# Reading a nanobody interface with nuclear transport factor 2

A tryptophan, with its broad aromatic ring, was the landmark of this site on nuclear transport factor 2. It sat in a stretch of β-sheet, with isoleucine and leucine nearby and aspartates in the adjoining loops. A nanobody directed at this surface was varied one swap at a time, and each mutant was compared with the incumbent, the best design up to that point. All structures and binding changes came from a model's predictions, and none was measured.

Target sequence: MGSATRPAPESAWIDASCLTWEGQQFQGKAAIVEKLSSLPFQKIQHSITAQDHQPTPDSCIISMVVGQLKADEDPIMGFHQMFLLKNINDAWVCTNDMFRLALHNFG

Starting nanobody: QLQLVESGGGLVQAGGSMRLSCAASGFTAIANMGWHRQAPGKQRELVAKIDWFKTDYDDSVKGRFTISRDNTKNTVYLQMNSLKVEDTAVYYCAAAALTDNGGGDYWGQGTQVTVSS

Here is the predicted structure of the unmutated complex.
Amino acid sequence: MGSATRPAPESAWIDASCLTWEGQQFQGKAAIVEKLSSLPFQKIQHSITAQDHQPTPDSCIISMVVGQLKADEDPIMGFHQMFLLKNINDAWVCTNDMFRLALHNFG
Amino acid sequence: QLQLVESGGGLVQAGGSMRLSCAASGFTAIANMGWHRQAPGKQRELVAKIDWFKTDYDDSVKGRFTISRDNTKNTVYLQMNSLKVEDTAVYYCAAAALTDNGGGDYWGQGTQVTVSS
Repeated sequence: MGSATRPAPESAWIDASCLTWEGQQFQGKAAIVEKLSSLPFQKIQHSITAQDHQPTPDSCIISMVVGQLKADEDPIMGFHQMFLLKNINDAWVCTNDMFRLALHNFG
Repeated sequence: QLQLVESGGGLVQAGGSMRLSCAASGFTAIANMGWHRQAPGKQRELVAKIDWFKTDYDDSVKGRFTISRDNTKNTVYLQMNSLKVEDTAVYYCAAAALTDNGGGDYWGQGTQVTVSS
């Protein structure tokens, strides 16, 4: 669960985490898990076109990912995603995640 | 070719000084680096950790050890002053980092520091 929406290391959600999914904001582990579990997809496959990563203060890595995804038998769609991963006591958590499907598919 | 390459360990008299180095290569991004140590019969413990701006030290080494970073070489240093016999341990460089295959915690091979009375 959880990490199927990111082409990134497995990471935990915490109470301080925030997900914005197509402009709608979800705060905290419970709300985020509920939202992601409600998505009407059985399979999601990612193909990464580009990605950039920067270290930040306080042992975080901010990542920007652009690519394509295929959810079940739907047409391939572009996506953009930015997330912040934090290393806490030798564990990785995702504190911020912003995800959007591309508005225009010129395919 | 992910590498954490440690250097600088050895034998030193109590009250003396020693500097450890750790050079990192092959990582996509490094969130933090630091040093842990493990004395015989004890568990590995954090000594010092540094990210881009902040340092963190175990209380037993504050005022004696200084961690620093050379951004041009992607290298961290541990300056150890006023060494005590209790500082005798294997010192491991560690990095929390992202690679092309995901993120993780990475360790060097360790370097022995022996403080004689």

Residues are numbered sequentially along each chain, without an antibody numbering scheme. In the starting model, the binder's CDR1 loop lay against target H53, S59, I61 and the tryptophan, W92. CDR2 met the target between P55 and S59, while CDR3 reached from target P9, H53 and I61 across to N87, D90 and W92.

## 1. A97->F

The first swap put phenylalanine in place of CDR3 residue A97, which only grazed target W92. Bearing A97->F, the binder was predicted to bind less strongly, and the starting design remained the incumbent.

The mutant could not be placed reliably on the target, so its contacts were unknown. The ring may have needed more room than this position offered.

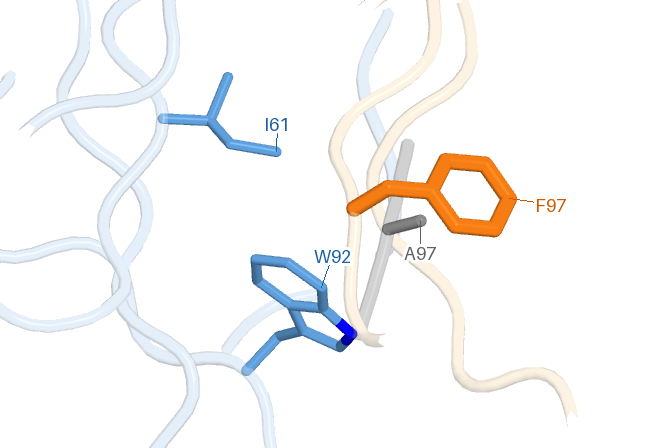
A97->F is laid onto the earlier design's pose, with the old side chain in gray, the new one in orange and target I61 and W92 in blue. Only one of the repeated predictions is pictured each time, with dashes for its possible hydrogen bonds; only those that persist from model to model count as bonds in the text.

## 2. G103->P

Further along CDR3, G103 brushed target P9 and W92 and was changed to proline. Introduced into this binder, G103->P was a large improvement for predicted binding, and the mutant became the incumbent.

The proline rested against target L85 and W92. Elsewhere, binder W52 gained a hydrogen bond to the backbone of target P55, and binder L98 lost contact with target P9. Glycine is flexible and has no side chain to bury, so the gain plausibly came from covering hydrophobic surface, steadying the loop, or both.

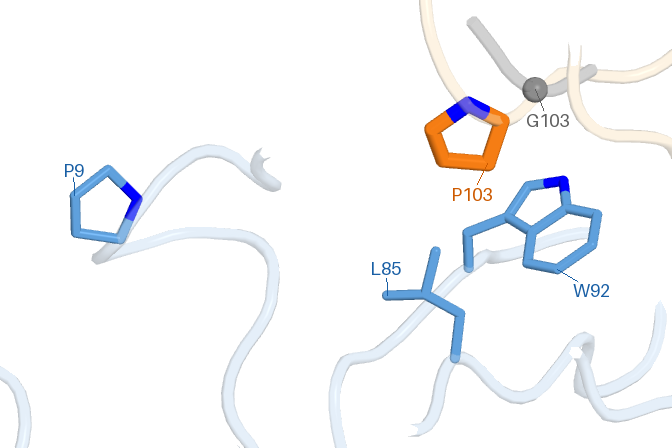
G103->P is shown with target P9, L85 and W92.

## 3. A29->L

In CDR1, A29 lay against target I61, and this swap enlarged it to leucine. I'd call A29->L a predicted loser for binding the target, and it was not kept.

Leucine reached target H53, Q54 and P55 as well as I61. However, binder T28 came away from target H53, and binder D51 lost its hydrogen bond to the backbone of target D58, though it also escaped that residue's like charge. The extra bulk probably shifted the neighboring loops. A side chain can touch more of the target while the interface as a whole suffers.

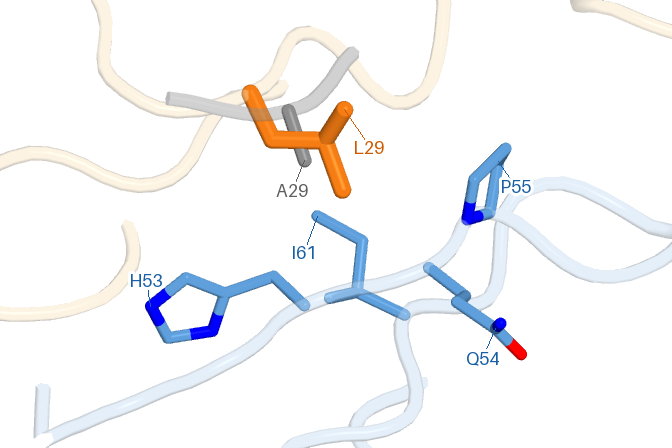
A29->L is shown with target H53, Q54, P55 and I61.

## 4. D100->M

CDR3 residue D100, which had no consistent contact with the target, was replaced with methionine. The prediction marked D100->M as sharply affinity-lowering, so the aspartate stayed.

No dependable bound arrangement emerged, and the contacts did not explain the loss. One possibility is that the aspartate helped to shape CDR3, as this residue often does in turns.

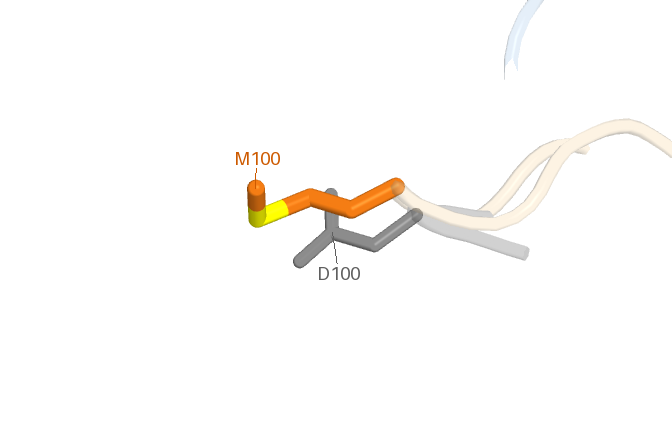
D100->M is laid onto the earlier design's pose, with no target residue close enough to be drawn.

## 5. D105->M

Another CDR3 aspartate, D105, made glancing contact with target N87, D90 and W92, and it too was changed to methionine. Assessed for binding to the target, D105->M was predicted to hold more strongly than the incumbent. It was carried forward alongside G103->P.

Methionine settled against target D90, while the hydrogen bond from binder W52 to the backbone of target P55 disappeared. Binder D105 had sat close to the like charge of target D90 in the starting model, so relief of repulsion was a reasonable explanation.

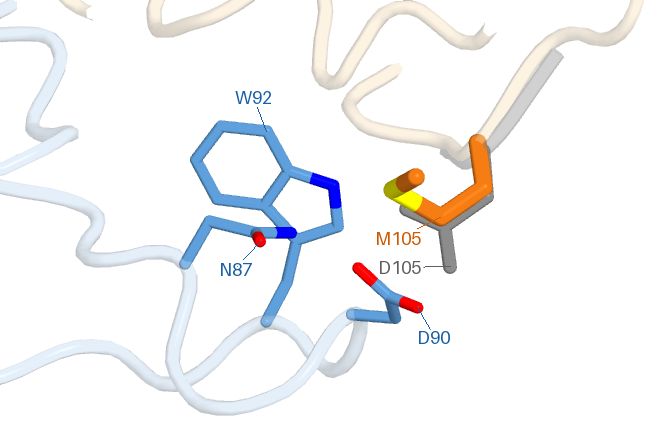
D105->M is shown with target N87, D90 and W92.

## 6. P103->T

Threonine next replaced the CDR3 proline that leaned on target L85 and W92. Bearing P103->T, the binder had about the same predicted binding strength, and the incumbent kept its proline.

Threonine met the same target residues. This suggested that proline's ring was dispensable as long as another side chain covered the patch.

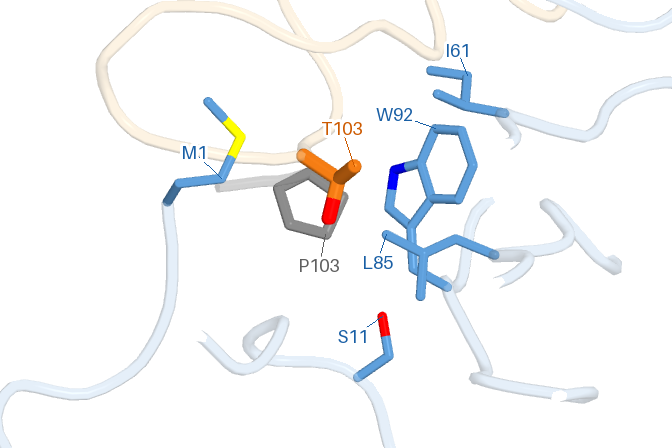
P103->T is shown with target M1, S11, I61, L85 and W92.

## 7. A96->E

Near the start of CDR3, A96 nestled against target N87 and W92, and this swap made it glutamate. Introduced here, A96->E was a major setback for predicted binding and was dropped.

The model gave no trustworthy placement from which to read contacts. Glutamate is both longer than alanine and charged, so crowding or the cost of burying a charge could have been responsible.

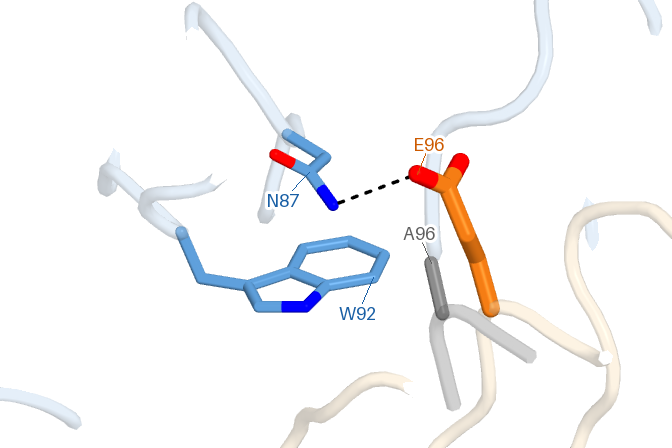
A96->E is shown with target N87 and W92.

## 8. A96->V

The same binder alanine, beside target N87 and W92, was then changed to the uncharged, branched valine. I'd call A96->V a loser by a wide margin in predicted binding, and alanine again stayed.

This mutant's position on the target was also uncertain. Charge could not account for valine's result, so the simplest reading of both swaps was that the space held little more than a methyl group.

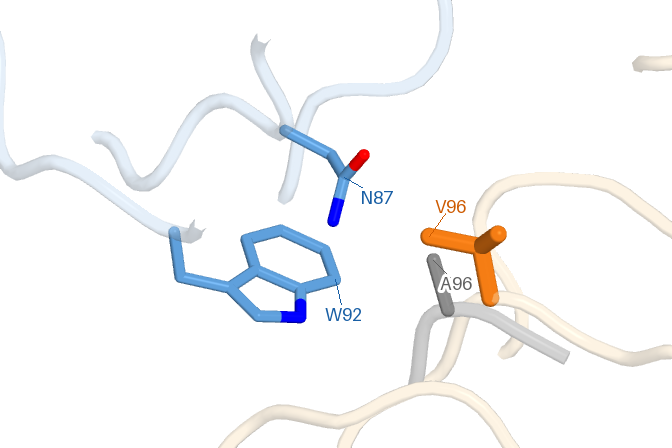
A96->V is shown with target N87 and W92.

## 9. P103->A

Binder P103, in contact with target L85 and W92, was trimmed to alanine. Mutant P103->A came out as roughly affinity-preserving in the prediction, leaving the incumbent in place.

Alanine kept the contact with target W92 but no longer pressed against L85, and binder D51 gained a hydrogen bond to target S59. Even a methyl group against the tryptophan appeared to be enough.

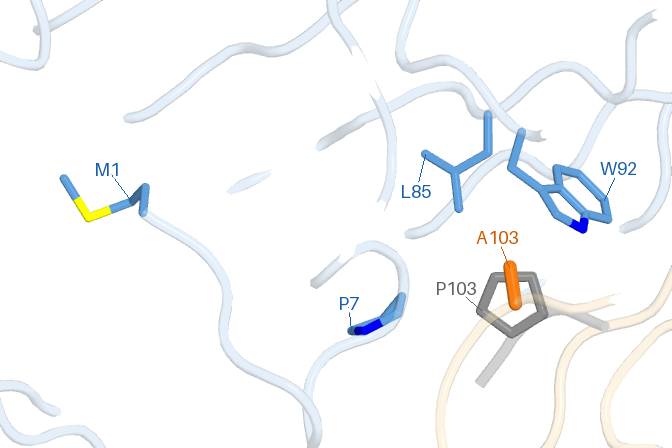
P103->A is shown with target M1, P7, L85 and W92.

## 10. M105->T

CDR3 residue M105, lying against target D90, was exchanged for the shorter threonine. In modelled binding to the target, M105->T was about as strong as the incumbent, which retained methionine.

Threonine gave up the packing against target D90 and only skimmed W92, while binder N32 gained a hydrogen bond to target N87. Since two quite different neutral residues served equally, the earlier gain here probably owed more to removing a negative charge than to methionine's packing.

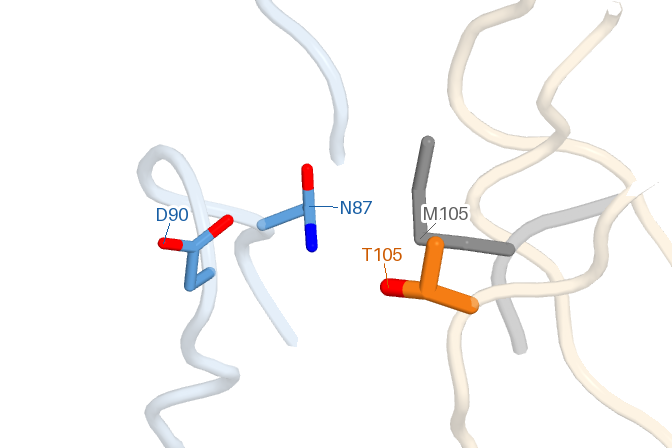
M105->T is shown with target N87 and D90.

## 11. G104->I

G104 in CDR3 used its backbone to form a hydrogen bond with target W92, and this swap gave it an isoleucine side chain. Bearing G104->I, the binder was expected to bind less strongly, so glycine stayed.

The backbone bond was lost, leaving only faint contact with target W92, although binder D51 gained a hydrogen bond to target S59. Isoleucine branches close to the main chain and may have disfavored the loop shape that the bond required.

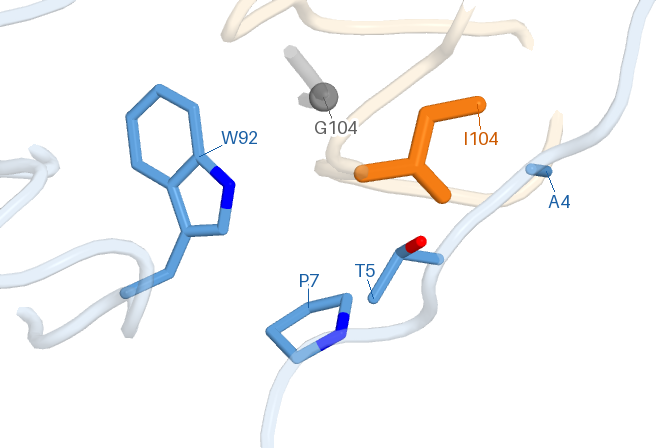
G104->I is shown with target A4, T5, P7 and W92.

## 12. G104->Q

Glutamine was then tried in place of the same glycine, with its backbone bond to target W92. Introduced into the incumbent, G104->Q was an essentially neutral change for predicted binding and was not adopted.

This time the backbone bond survived. Binder A29 gained contact with target P55, and binder D51 packed against target D58 and hydrogen-bonded to S59, while the salt bridge from binder K54 to target D58 was lost. Taken with isoleucine, this suggested that position 104 could accept a side chain provided the backbone still reached the tryptophan.

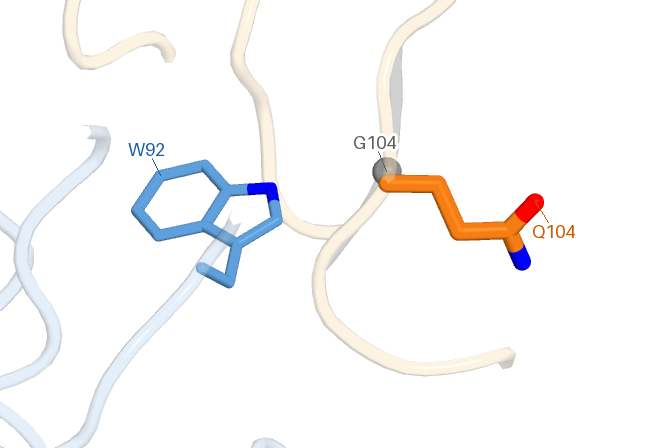
G104->Q is shown with target W92.

## 13. P103->G

This swap returned binder P103, packed against target L85 and W92, to glycine, now with M105 present in the binder. Mutant P103->G was computed to be strongly affinity-lowering, and proline was retained.

Glycine made only fleeting contact with target P9, E10 and W92. Proline, threonine and alanine had all performed alike, so what mattered was probably having at least a small side chain, for packing or for limiting flexibility.

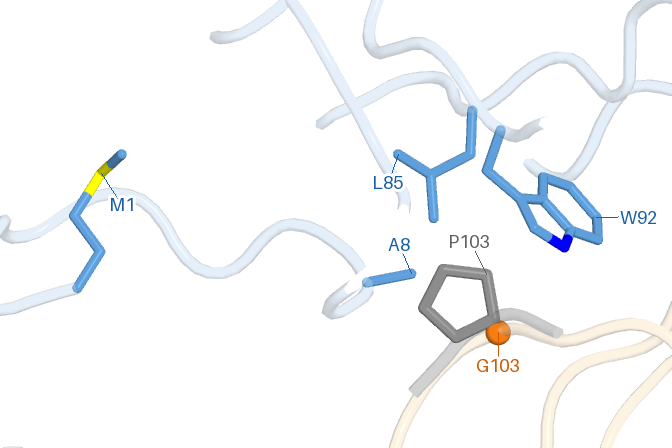
P103->G is shown with target M1, A8, L85 and W92.

## 14. F53->E

In CDR2, F53 rested on target P57 and was replaced by glutamate. Assessed against the target, F53->E was predicted to bind more strongly than the incumbent and took its place, joining the swaps at 103 and 105.

Glutamate still lay against target P57, and binder D51 gained a hydrogen bond to target S59. That bond had also appeared in mutants that did not improve, so the contacts did not readily explain the gain. A polar residue may have suited a partly exposed position, although charge alone would have argued against an acid near target D58.

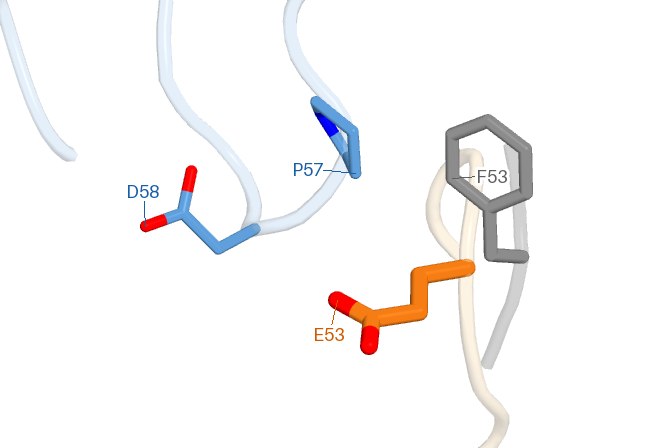
F53->E is shown with target P57 and D58.

## 15. L98->T

CDR3 residue L98 lay across target H53 and I61 and was changed to threonine. I'd call L98->T about neutral for predicted binding, and the incumbent kept leucine.

Threonine preserved those contacts. Binder A29 also reached target H53 and Q54, and the backbone of binder D100 formed a hydrogen bond to target Q51. Either leucine's full bulk was unnecessary or these adjustments made up for its loss.

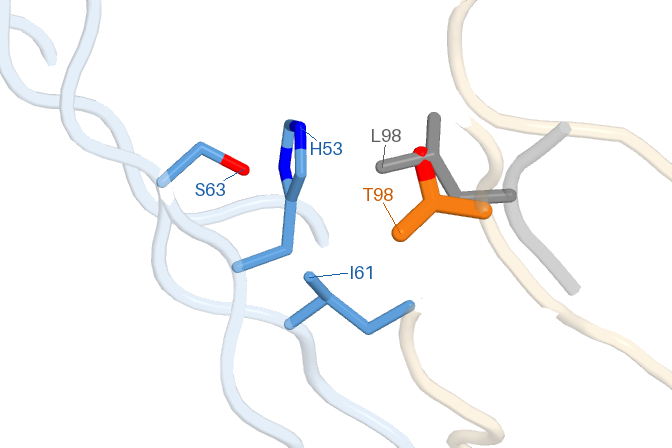
L98->T is shown with target H53, I61 and S63.

## 16. A29->Y

Tyrosine replaced A29, the CDR1 alanine resting on target I61. The prediction classed A29->Y as severely affinity-lowering, and the incumbent stood.

Tyrosine met target P55 and I61 and hydrogen-bonded to S59, but binder T28 lost its contact with target H53, just as it had with leucine at position 29. Both results were consistent with a large side chain unseating CDR1, the larger one at greater cost.

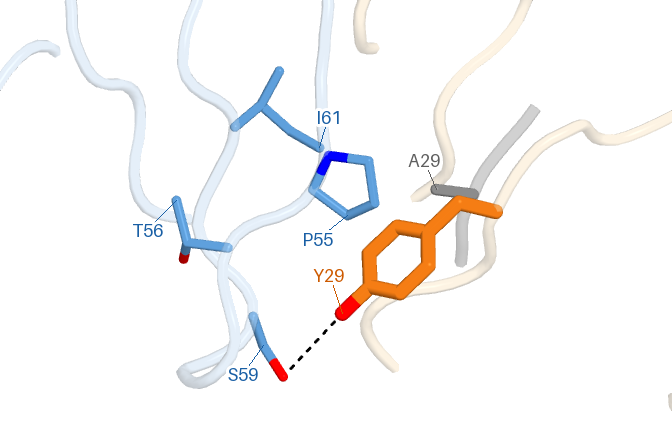
A29->Y is shown with target P55, T56, S59 and I61, with the old binder laid onto the new pose.

## The best design and what the predictions favored

The best design was the mutant from the fourteenth swap, which carried F53->E, G103->P and D105->M. Its predicted binding was far better than that of the starting nanobody, and its interface was modelled with confidence.

Final nanobody: QLQLVESGGGLVQAGGSMRLSCAASGFTAIANMGWHRQAPGKQRELVAKIDWEKTDYDDSVKGRFTISRDNTKNTVYLQMNSLKVEDTAVYYCAAAALTDNGPGMYWGQGTQVTVSS

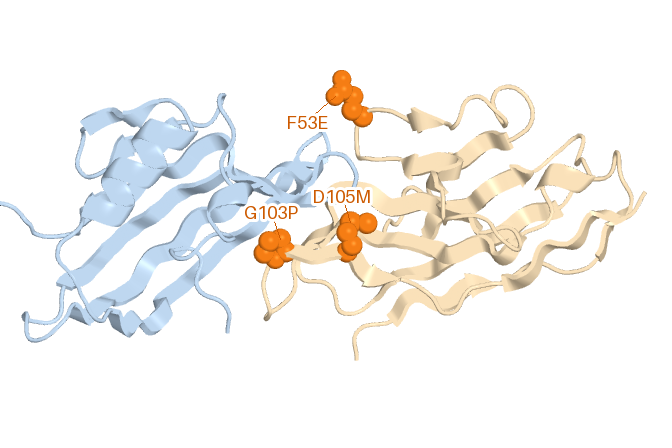
The whole final complex is shown with the target in pale blue, the binder in pale orange and the side chains that differ from the start as orange spheres.

The predictions favored a close fit of compact residues around target W92. Binder A31 and A96 lay against it, and position 104 offered a backbone hydrogen bond as either glycine or glutamine. At position 103, proline, threonine and alanine all served. Beside target D90, a neutral residue was preferred at binder position 105, and the binder's framework residue H36 supplied a hydrogen bond in the final model.

Across the rest of the site, binder A29 fitted against target I61, T28 met target H53, and either leucine or threonine at position 98 touched both. Glutamate was preferred to phenylalanine at binder position 53, next to target P57. Binder N32 and D51 hydrogen-bonded to target S59 and binder W52 covered target P55, although no swap tested those residues.

The predictions argued against enlarging the binder's alanines at 29, 96 and 97, and against glycine at 103, isoleucine at 104 or aspartate at 105. They also favored keeping binder D100 over methionine, despite its lack of a steady partner. Overall, they favored modest side chains that let the loops sit close to the target's sheet, with no negative charge facing target D90.